The binder covers a mostly helical surface of a transcriptional regulator from Alteromonadales, where nonpolar side chains lie among glutamate, asparagine and lysine residues. The target sequence may represent a single domain of the protein.

Target: MNKVSKSNLKQLAESLENELIKYGATDEAAMALLNSLSTLIKSAKDGSLIDNVENVPGRMSFTEKGLSKYRDLEEAYALFKLEVTLGDFSDIN

Starting nanobody: QVQLVESGGGLVQAGGSLRLSCAASGITFSPDWMGWYRQAPGKERELVAGIYRDSLKAYYADSVKGRFTISRDNAKNTVYLQMNSLKPEDTAVYYCAAITLLGEINLYWGQGTQVTVSS

Computed backbone of the complex, before any changes:
């Protein structure tokens, strides 16, 4: 994985948050996922996330709660999850 | 308490235009997302258009792209929907919604305004 930068991490977190908000008013599973991710998203946006995350909530939201029908949301989630779980945080500034 | 108040609905002939407004009151900061949703009888409420506070990036449902334009005035906590080239299938109750992320995440709905497009 490439090195994680705070600016790229913020961009990925903002993209995921935007997709969750877009669907959250009319889909309870999207709103619930936004709530469960809110602290992690905030830390990614404000630069306080400085090390890898072992678990990112939301797998069941896509596999069992129907969010996989929103391709743009699923893509944003996948990119964010890959970055925070497998990204190289060793030089993050 | 937060209130969203829609205005601008009404009866219009196909091909006509309407401009919807939604003002948020009782809120101390601009909502992170404001959007227009619609519900026709017997159908589920659907997102028509939405707009983010900071980026002003707009989303449109495919059925309205090129005909509808969303905008917002953050100083007034107001969102607008310009609806051009209206079709009978646009007939619905149009609802304003807002999402705030400061502190707890909250979702607010307006009471709705009827839009009727006659052929």
């Amino acid at each position: 994985m490439n090195k994680v930068s705070k600016s790229n991490l913020k961009q990925l977190a903002e993209s995921l948050e935007n997709e969750l908000i877009k669907y959250g008013a009319t889909d309870e599973a999207a709103m619930a996922l936004l709530n469960s991710l809110s602290t992690l998203i905030k830390s990614a946006k404000d630069g306080s996330l400085i090390d890898n995350v072992e678990n990112v909530p939301g797998r069941m939201s896509f596999t069992e709660k129907g969010l996989s029908k929103y391709r743009d949301l699923e893509e944003a989630y996948a990119l964010f999850k890959l970055e925070v779980t497998l990204g190289d945080f060793s030089d993050i500034n | 308490q937060v209130q969203l108040v829609e205005s601008g609905g009404g009866l219009v002939q196909a091909g006509g235009s309407l401009r919807l407004s939604c003002a948020a009151s009782g809120i101390t900061f601009s909502p992170d997302w404001m959007g227009w949703y619609r519900q026709a009888p017997g159908k589920e409420r659907e997102l028509v258009a939405g707009i983010y506070r900071d980026s002003l990036k707009a989303y449109y449902a495919d059925s309205v792209k090129g005909r509808f334009t969303i905008s917002r005035d953050n100083a007034k906590n107001t969102v607008y929907l310009q609806m051009n080239s209206l079709k009978p299938e646009d007939t619905a109750v149009y609802y304003c919604a807002a999402i705030t992320l400061l502190g707890e995440i909250n979702l607010y709905w307006g009471q709705g305004t009827q839009v009727t497009v006659s052929s």

Residues are numbered sequentially along each chain, not by an antibody convention. All structures are predicted, and every statement about binding rests on a computed assessment of their interfaces, not on measurement. The starting nanobody is initially the best design so far.

The first mutant carries Ile105Trp in CDR3, where the binder's isoleucine rests against target Leu34 and Asn35. If this replacement is introduced, binding is predicted to weaken greatly. No reliable complex emerges, possibly because the loop, as it stands, cannot accommodate the larger indole ring.

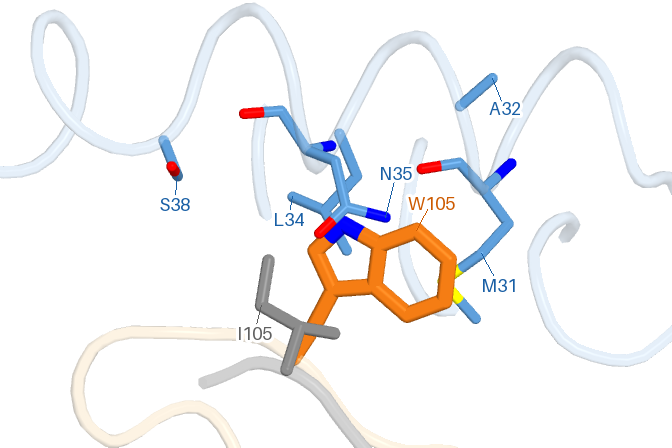
Ile105Trp beside target Met31, Leu34 and Asn35, with the old side chain gray, the new one orange and target residues blue. Only one of the repeated predictions is pictured each time, with dashes for its possible hydrogen bonds; the text counts only contacts that most of the models share.

Tyr59Glu replaces a CDR2 tyrosine that lies against target Lys22. Its predicted effect on binding is a large reduction. Glutamate could in principle pair with the lysine, but no dependable binding mode is found, so in this setting the charge may not compensate for the lost ring.

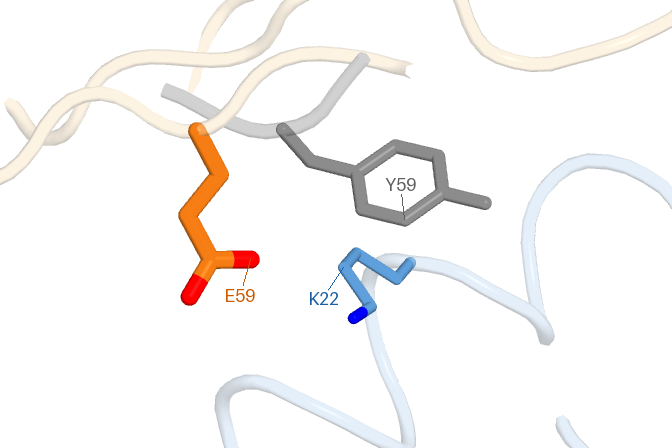
Tyr59Glu with target Lys22.

Tyr52Arg alters a CDR2 residue that contacts target Asn18 and hydrogen-bonds to its backbone. Judged against the starting design, this mutant's modelled hold is far looser. Its placement is uncertain, and a flexible, charged arginine probably cannot reproduce the fit of the ring and its hydroxyl.

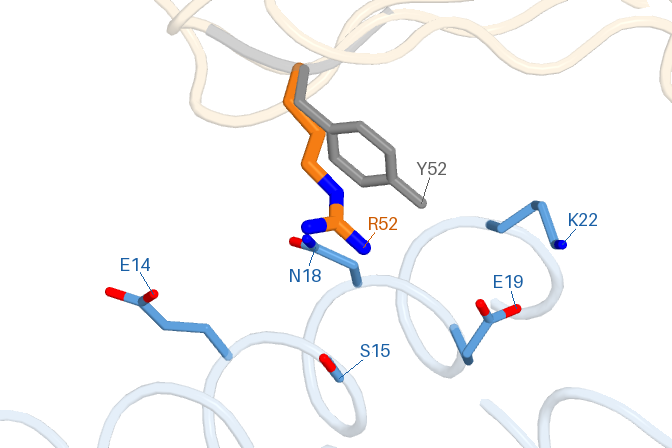
Tyr52Arg near target Asn18, Glu19 and Lys22.

Arg53Lys changes the adjacent CDR2 residue, which has no persistent contact with the target. With this replacement, binding is expected to weaken sharply. The complex can no longer be modelled with confidence, a result that the contacts do not explain.

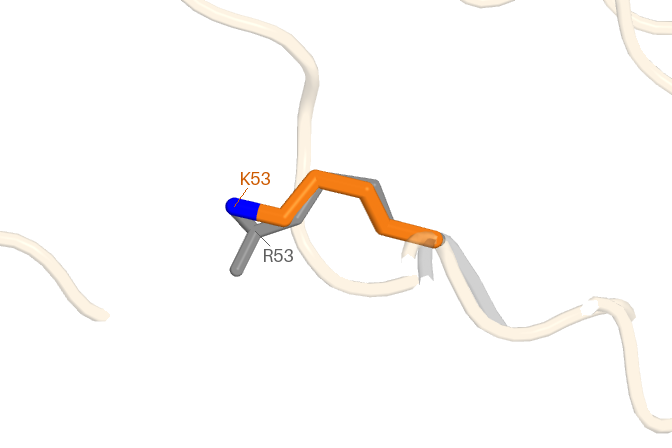
Arg53Lys, with no target residue close enough to show.

Glu104Arg reverses the charge of a CDR3 residue that also lacks a steady target contact. The computed effect on binding is a large reduction. No credible docking results, and with no direct interaction to lose, the cause is unclear.

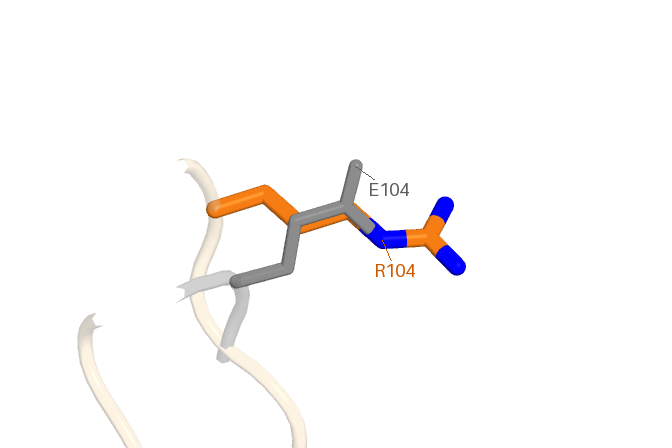
Glu104Arg, with no target residue within drawing range.

Ile99Thr/Leu101Phe/Ile105Thr changes three CDR3 residues: Ile99 touches target Ile21, Leu101 touches Glu17 and Ile21, and Ile105 touches Leu34 and Asn35. Relative to the starting design, the predicted hold is much looser. The binder finds no settled position. Two threonines may offer too little nonpolar surface, although no single replacement can be blamed.

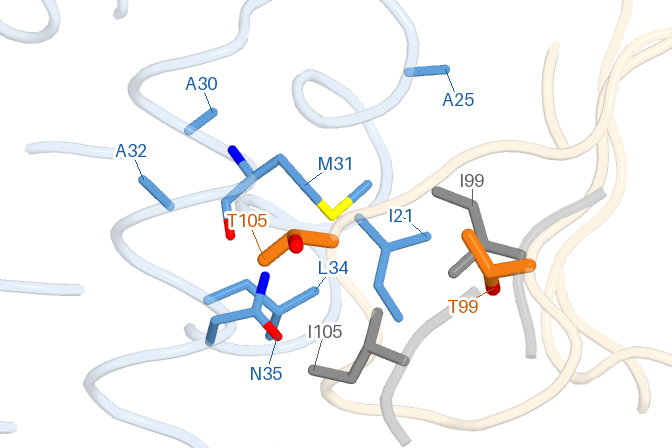
Ile99Thr and Ile105Thr near target Ile21, Leu34 and Asn35.

Leu101Phe alone enlarges the side chain that meets target Glu17 and Ile21. If it is introduced, predicted binding weakens greatly. The model gives no trustworthy arrangement, perhaps because a rigid ring fits poorly into the space occupied by leucine.

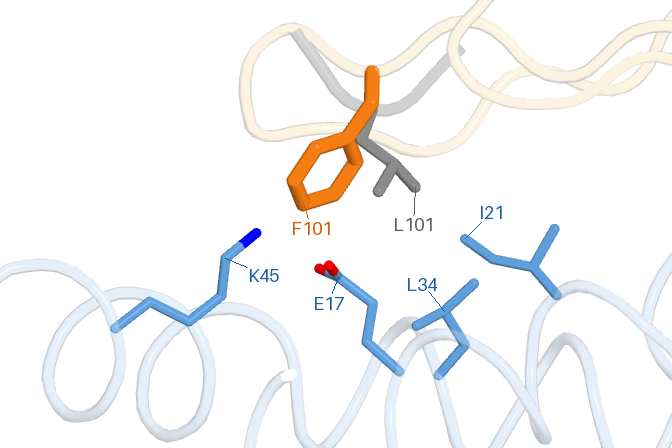
Leu101Phe near target Glu17, Ile21 and Leu34.

Leu101Phe/Glu104Arg/Ile105Trp combines three CDR3 replacements, altering the leucine on target Glu17 and Ile21, the noncontacting glutamate, and the isoleucine on Leu34 and Asn35. The predicted effect on binding is an improvement, and this mutant becomes the best design so far. Trp105 spans target Glu17, Ile21, Leu34 and Asn35, and its backbone hydrogen-bonds to Asn35. Arg104 also meets Asn35, while Phe101 only grazes Ser38. Elsewhere, binder Leu107 loses target Met31, and binder Trp109 loses Ala25 and Thr26.

Each replacement is strongly unfavorable alone, so the gain belongs to the combination. Plausibly the loop rearranges, with residue 101 vacating the surface that the tryptophan then covers.

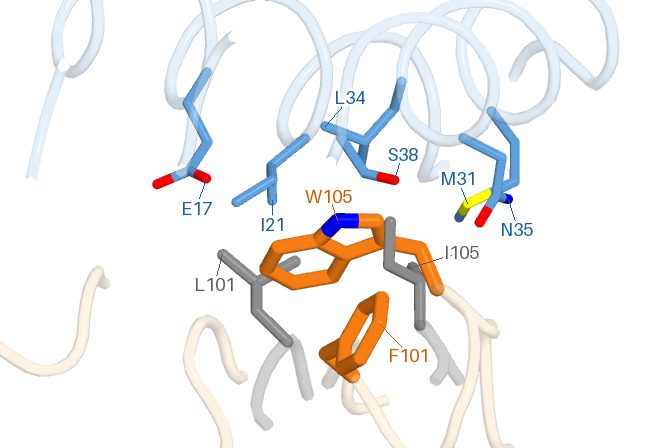
Leu101Phe and Ile105Trp with target Glu17, Ile21, Leu34, Asn35 and Ser38.

Tyr52Phe/Arg104Thr/Trp105Ile alters the binder's tyrosine, which now touches target Ile21 as well as Asn18, together with the arginine on Asn35 and the broadly contacting tryptophan. Judged against the best design so far, the modelled hold is far looser. No reliable complex forms. Loss of the hydrogen-bonding hydroxyl and shrinkage of both CDR3 side chains could each contribute.

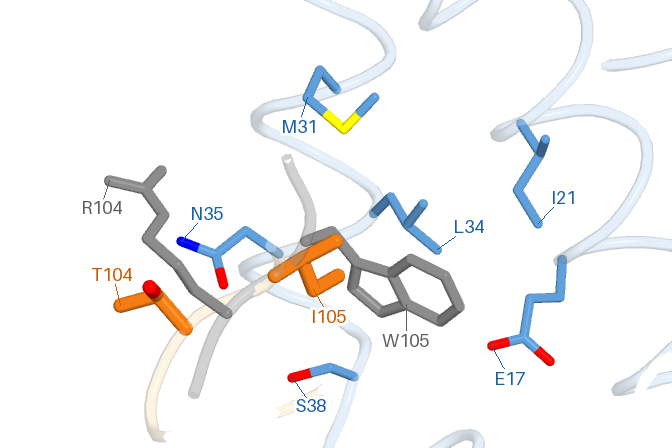
Arg104Thr and Trp105Ile with target Ile21, Leu34 and Asn35.

Ser30Pro replaces a CDR1 serine that makes no lasting target contact. With proline here, binding is predicted to improve, and the replacement is carried forward. The proline also stays clear of the target, so contacts do not account for the gain. Its ring restricts the backbone and may steady the loop leading to binder Trp33.

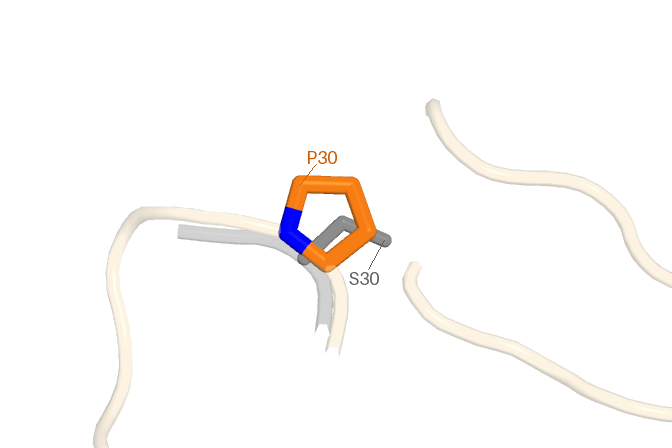
Ser30Pro, with no target residue near enough to appear.

Tyr52Met/Tyr59Trp/Trp105Tyr changes three aromatic binder residues, which respectively contact target Asn18 and Ile21, Lys22, and the patch from Glu17 to Asn35. The computed effect on binding is a large reduction. Met52 keeps Asn18 but loses the hydrogen bond and Ile21, while Trp59 stays on Lys22. Tyr105 hydrogen-bonds to Glu17, retains the Leu34 and Asn35 interactions and reaches Ser38 and Lys42, which Phe101 now touches too. However, it also leaves Ile21. Poorer coverage of this nonpolar target residue may outweigh the added contacts, although the replacements cannot be separated.

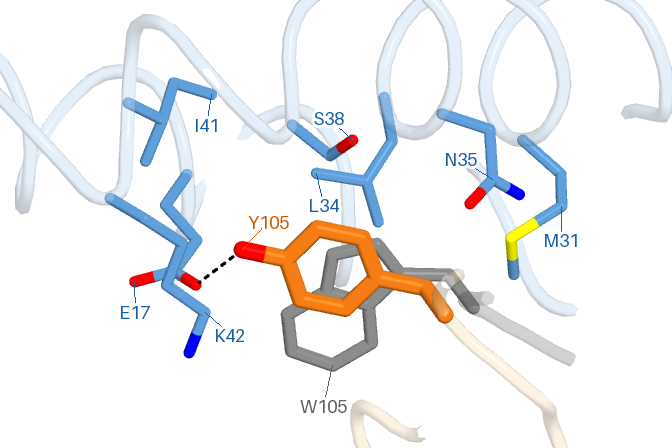
Trp105Tyr with target Glu17, Leu34, Asn35, Ser38 and Lys42.

Arg104Asn shortens and neutralizes the CDR3 side chain lying against target Asn35. Compared with the best design so far, this mutant's predicted hold is looser. Asn104 makes only a glancing contact with Asn35, suggesting that arginine's reach is useful in this loop.

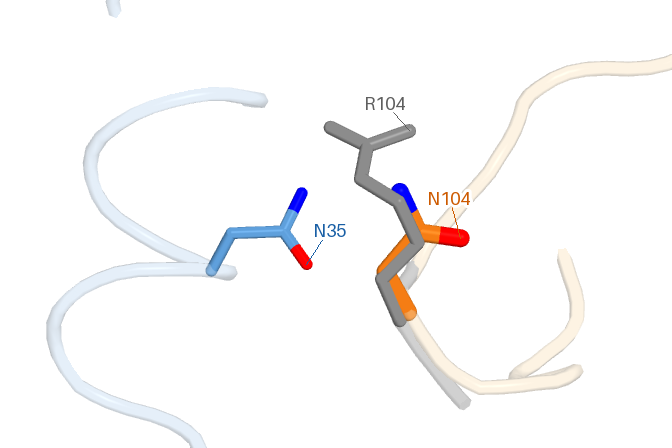
Arg104Asn with target Asn35.

Tyr52Met/Arg104Gly/Trp105Ile replaces the tyrosine on target Asn18 and Ile21 and both CDR3 residues that contact Asn35. If these replacements are introduced, binding is expected to weaken greatly. The binder's position becomes uncertain, probably because contact surface is removed from two loops at once, and glycine may also make CDR3 more flexible.

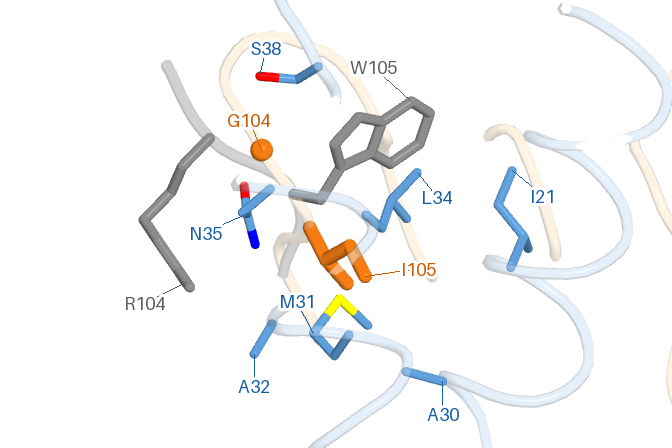
Arg104Gly and Trp105Ile near target Met31, Leu34 and Asn35.

Arg104Ser/Trp105Ile/Asn106Lys changes the same CDR3 pair and the next residue, which just brushes target Met31. The predicted effect on binding is a large reduction. No convincing complex is obtained even with Tyr52 intact, which is consistent with a need for the large side chains at 104 and 105, though the lysine may also interfere.

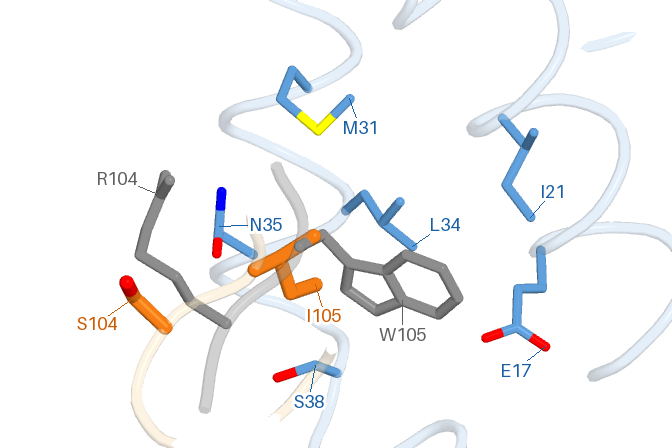
Arg104Ser and Trp105Ile with target Ile21, Leu34 and Asn35.

Tyr59Glu is next made in the design carrying Pro30 and the remodelled CDR3, where the tyrosine still lies against target Lys22. Judged against that design, the modelled hold is far firmer, and the mutant becomes the best design so far. Glu59 keeps the contact with Lys22 and adds a salt bridge.

Neighboring binder residues adjust: Trp33 trades target Ala25 for Lys22, and Ile99 gains Gly24. Tyr37 gains Thr26 but loses a hydrogen bond to the Ala25 backbone, and Leu47 leaves Thr26. Because the same replacement is unfavorable in the starting design, the charge pair probably helps only once the other changes hold the binder in a suitable position.

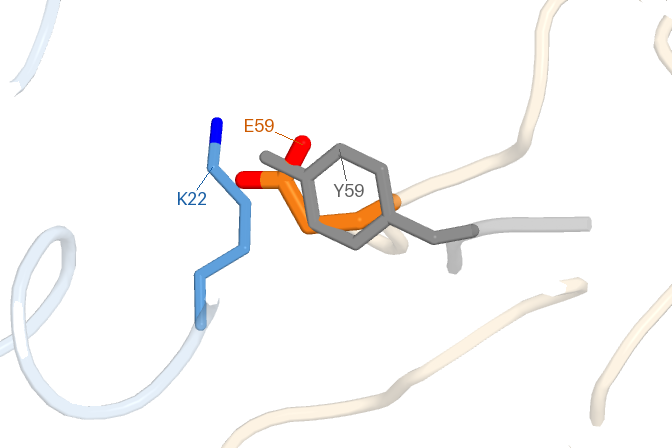
Tyr59Glu with target Lys22.

Trp105Met replaces only the CDR3 tryptophan that covers target Glu17, Ile21, Leu34 and Asn35. With methionine here, binding is predicted to weaken sharply. No dependable binding mode remains, suggesting that a slender nonpolar chain cannot stand in for the broad indole in this loop.

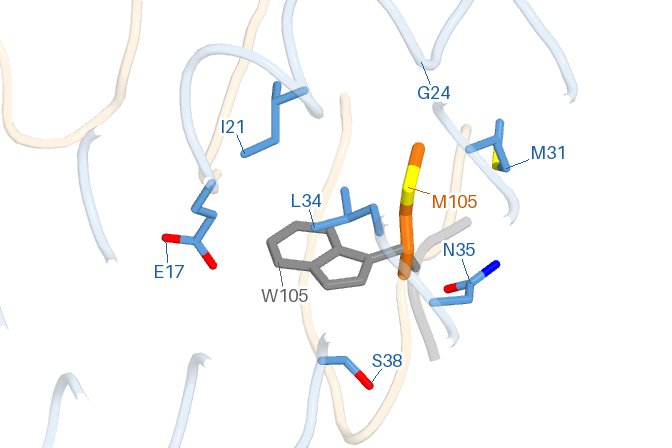
Trp105Met with target Glu17, Ile21, Leu34 and Asn35.

Asp32Trp/Trp33Tyr/Ile99Trp alters a noncontacting CDR1 aspartate, the adjacent tryptophan on target Ile21 and Lys22, and the CDR3 isoleucine on Ile21, Gly24, Ala25 and Met31. The computed effect on binding is a large reduction. The binder cannot be placed reliably. Tryptophan may crowd the site that isoleucine fills, but either CDR1 replacement could also be responsible.

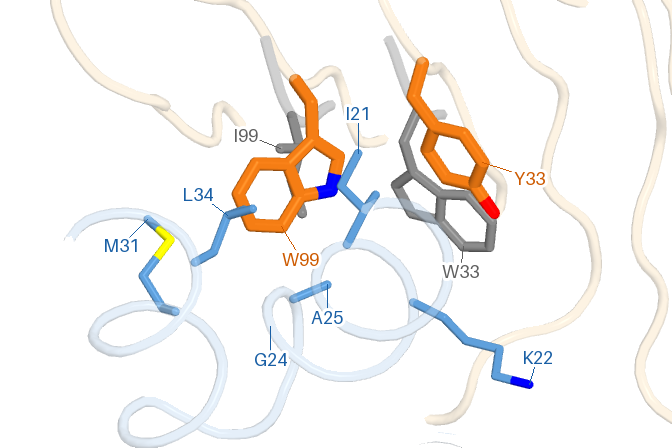
Trp33Tyr and Ile99Trp near target Ile21, Lys22, Gly24, Ala25 and Met31.

The best design overall is Ser30Pro/Tyr59Glu/Leu101Phe/Glu104Arg/Ile105Trp. Its interface is modelled with confidence, and it is predicted to bind far better than the starting nanobody.

Final nanobody: QVQLVESGGGLVQAGGSLRLSCAASGITFPPDWMGWYRQAPGKERELVAGIYRDSLKAEYADSVKGRFTISRDNAKNTVYLQMNSLKPEDTAVYYCAAITFLGRWNLYWGQGTQVTVSS

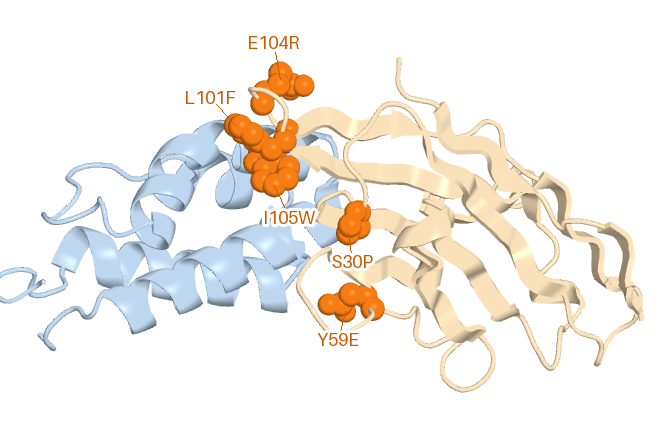
The final complex, with the target pale blue, the binder pale orange and side chains that differ from the start as orange spheres.

The predictions favor a binder that surrounds target Ile21 with nonpolar side chains and makes polar interactions around it. Binder position 105 favors tryptophan, bridging Ile21 and Leu34 while its backbone bonds to Asn35, but only in the company of Phe101 and Arg104. Position 104 favors the long arginine over asparagine. With this loop and Pro30 in place, position 59 favors a glutamate paired with target Lys22. Tyr52 supplies a ring and a hydrogen bond at target Asn18. Binder Trp33 and Ile99 complete the cover of Ile21, though neither is tested alone, while Tyr37, Leu107 and Trp109 meet target Ala25.

The predictions disfavor shrinking residues 104 and 105 in the remodelled loop, and every mutant that replaces Tyr52, Ile99 or Arg53 fares poorly. They also caution against discarding a replacement after testing it in one background, since four of the five retained here are unfavorable when made singly in the starting design.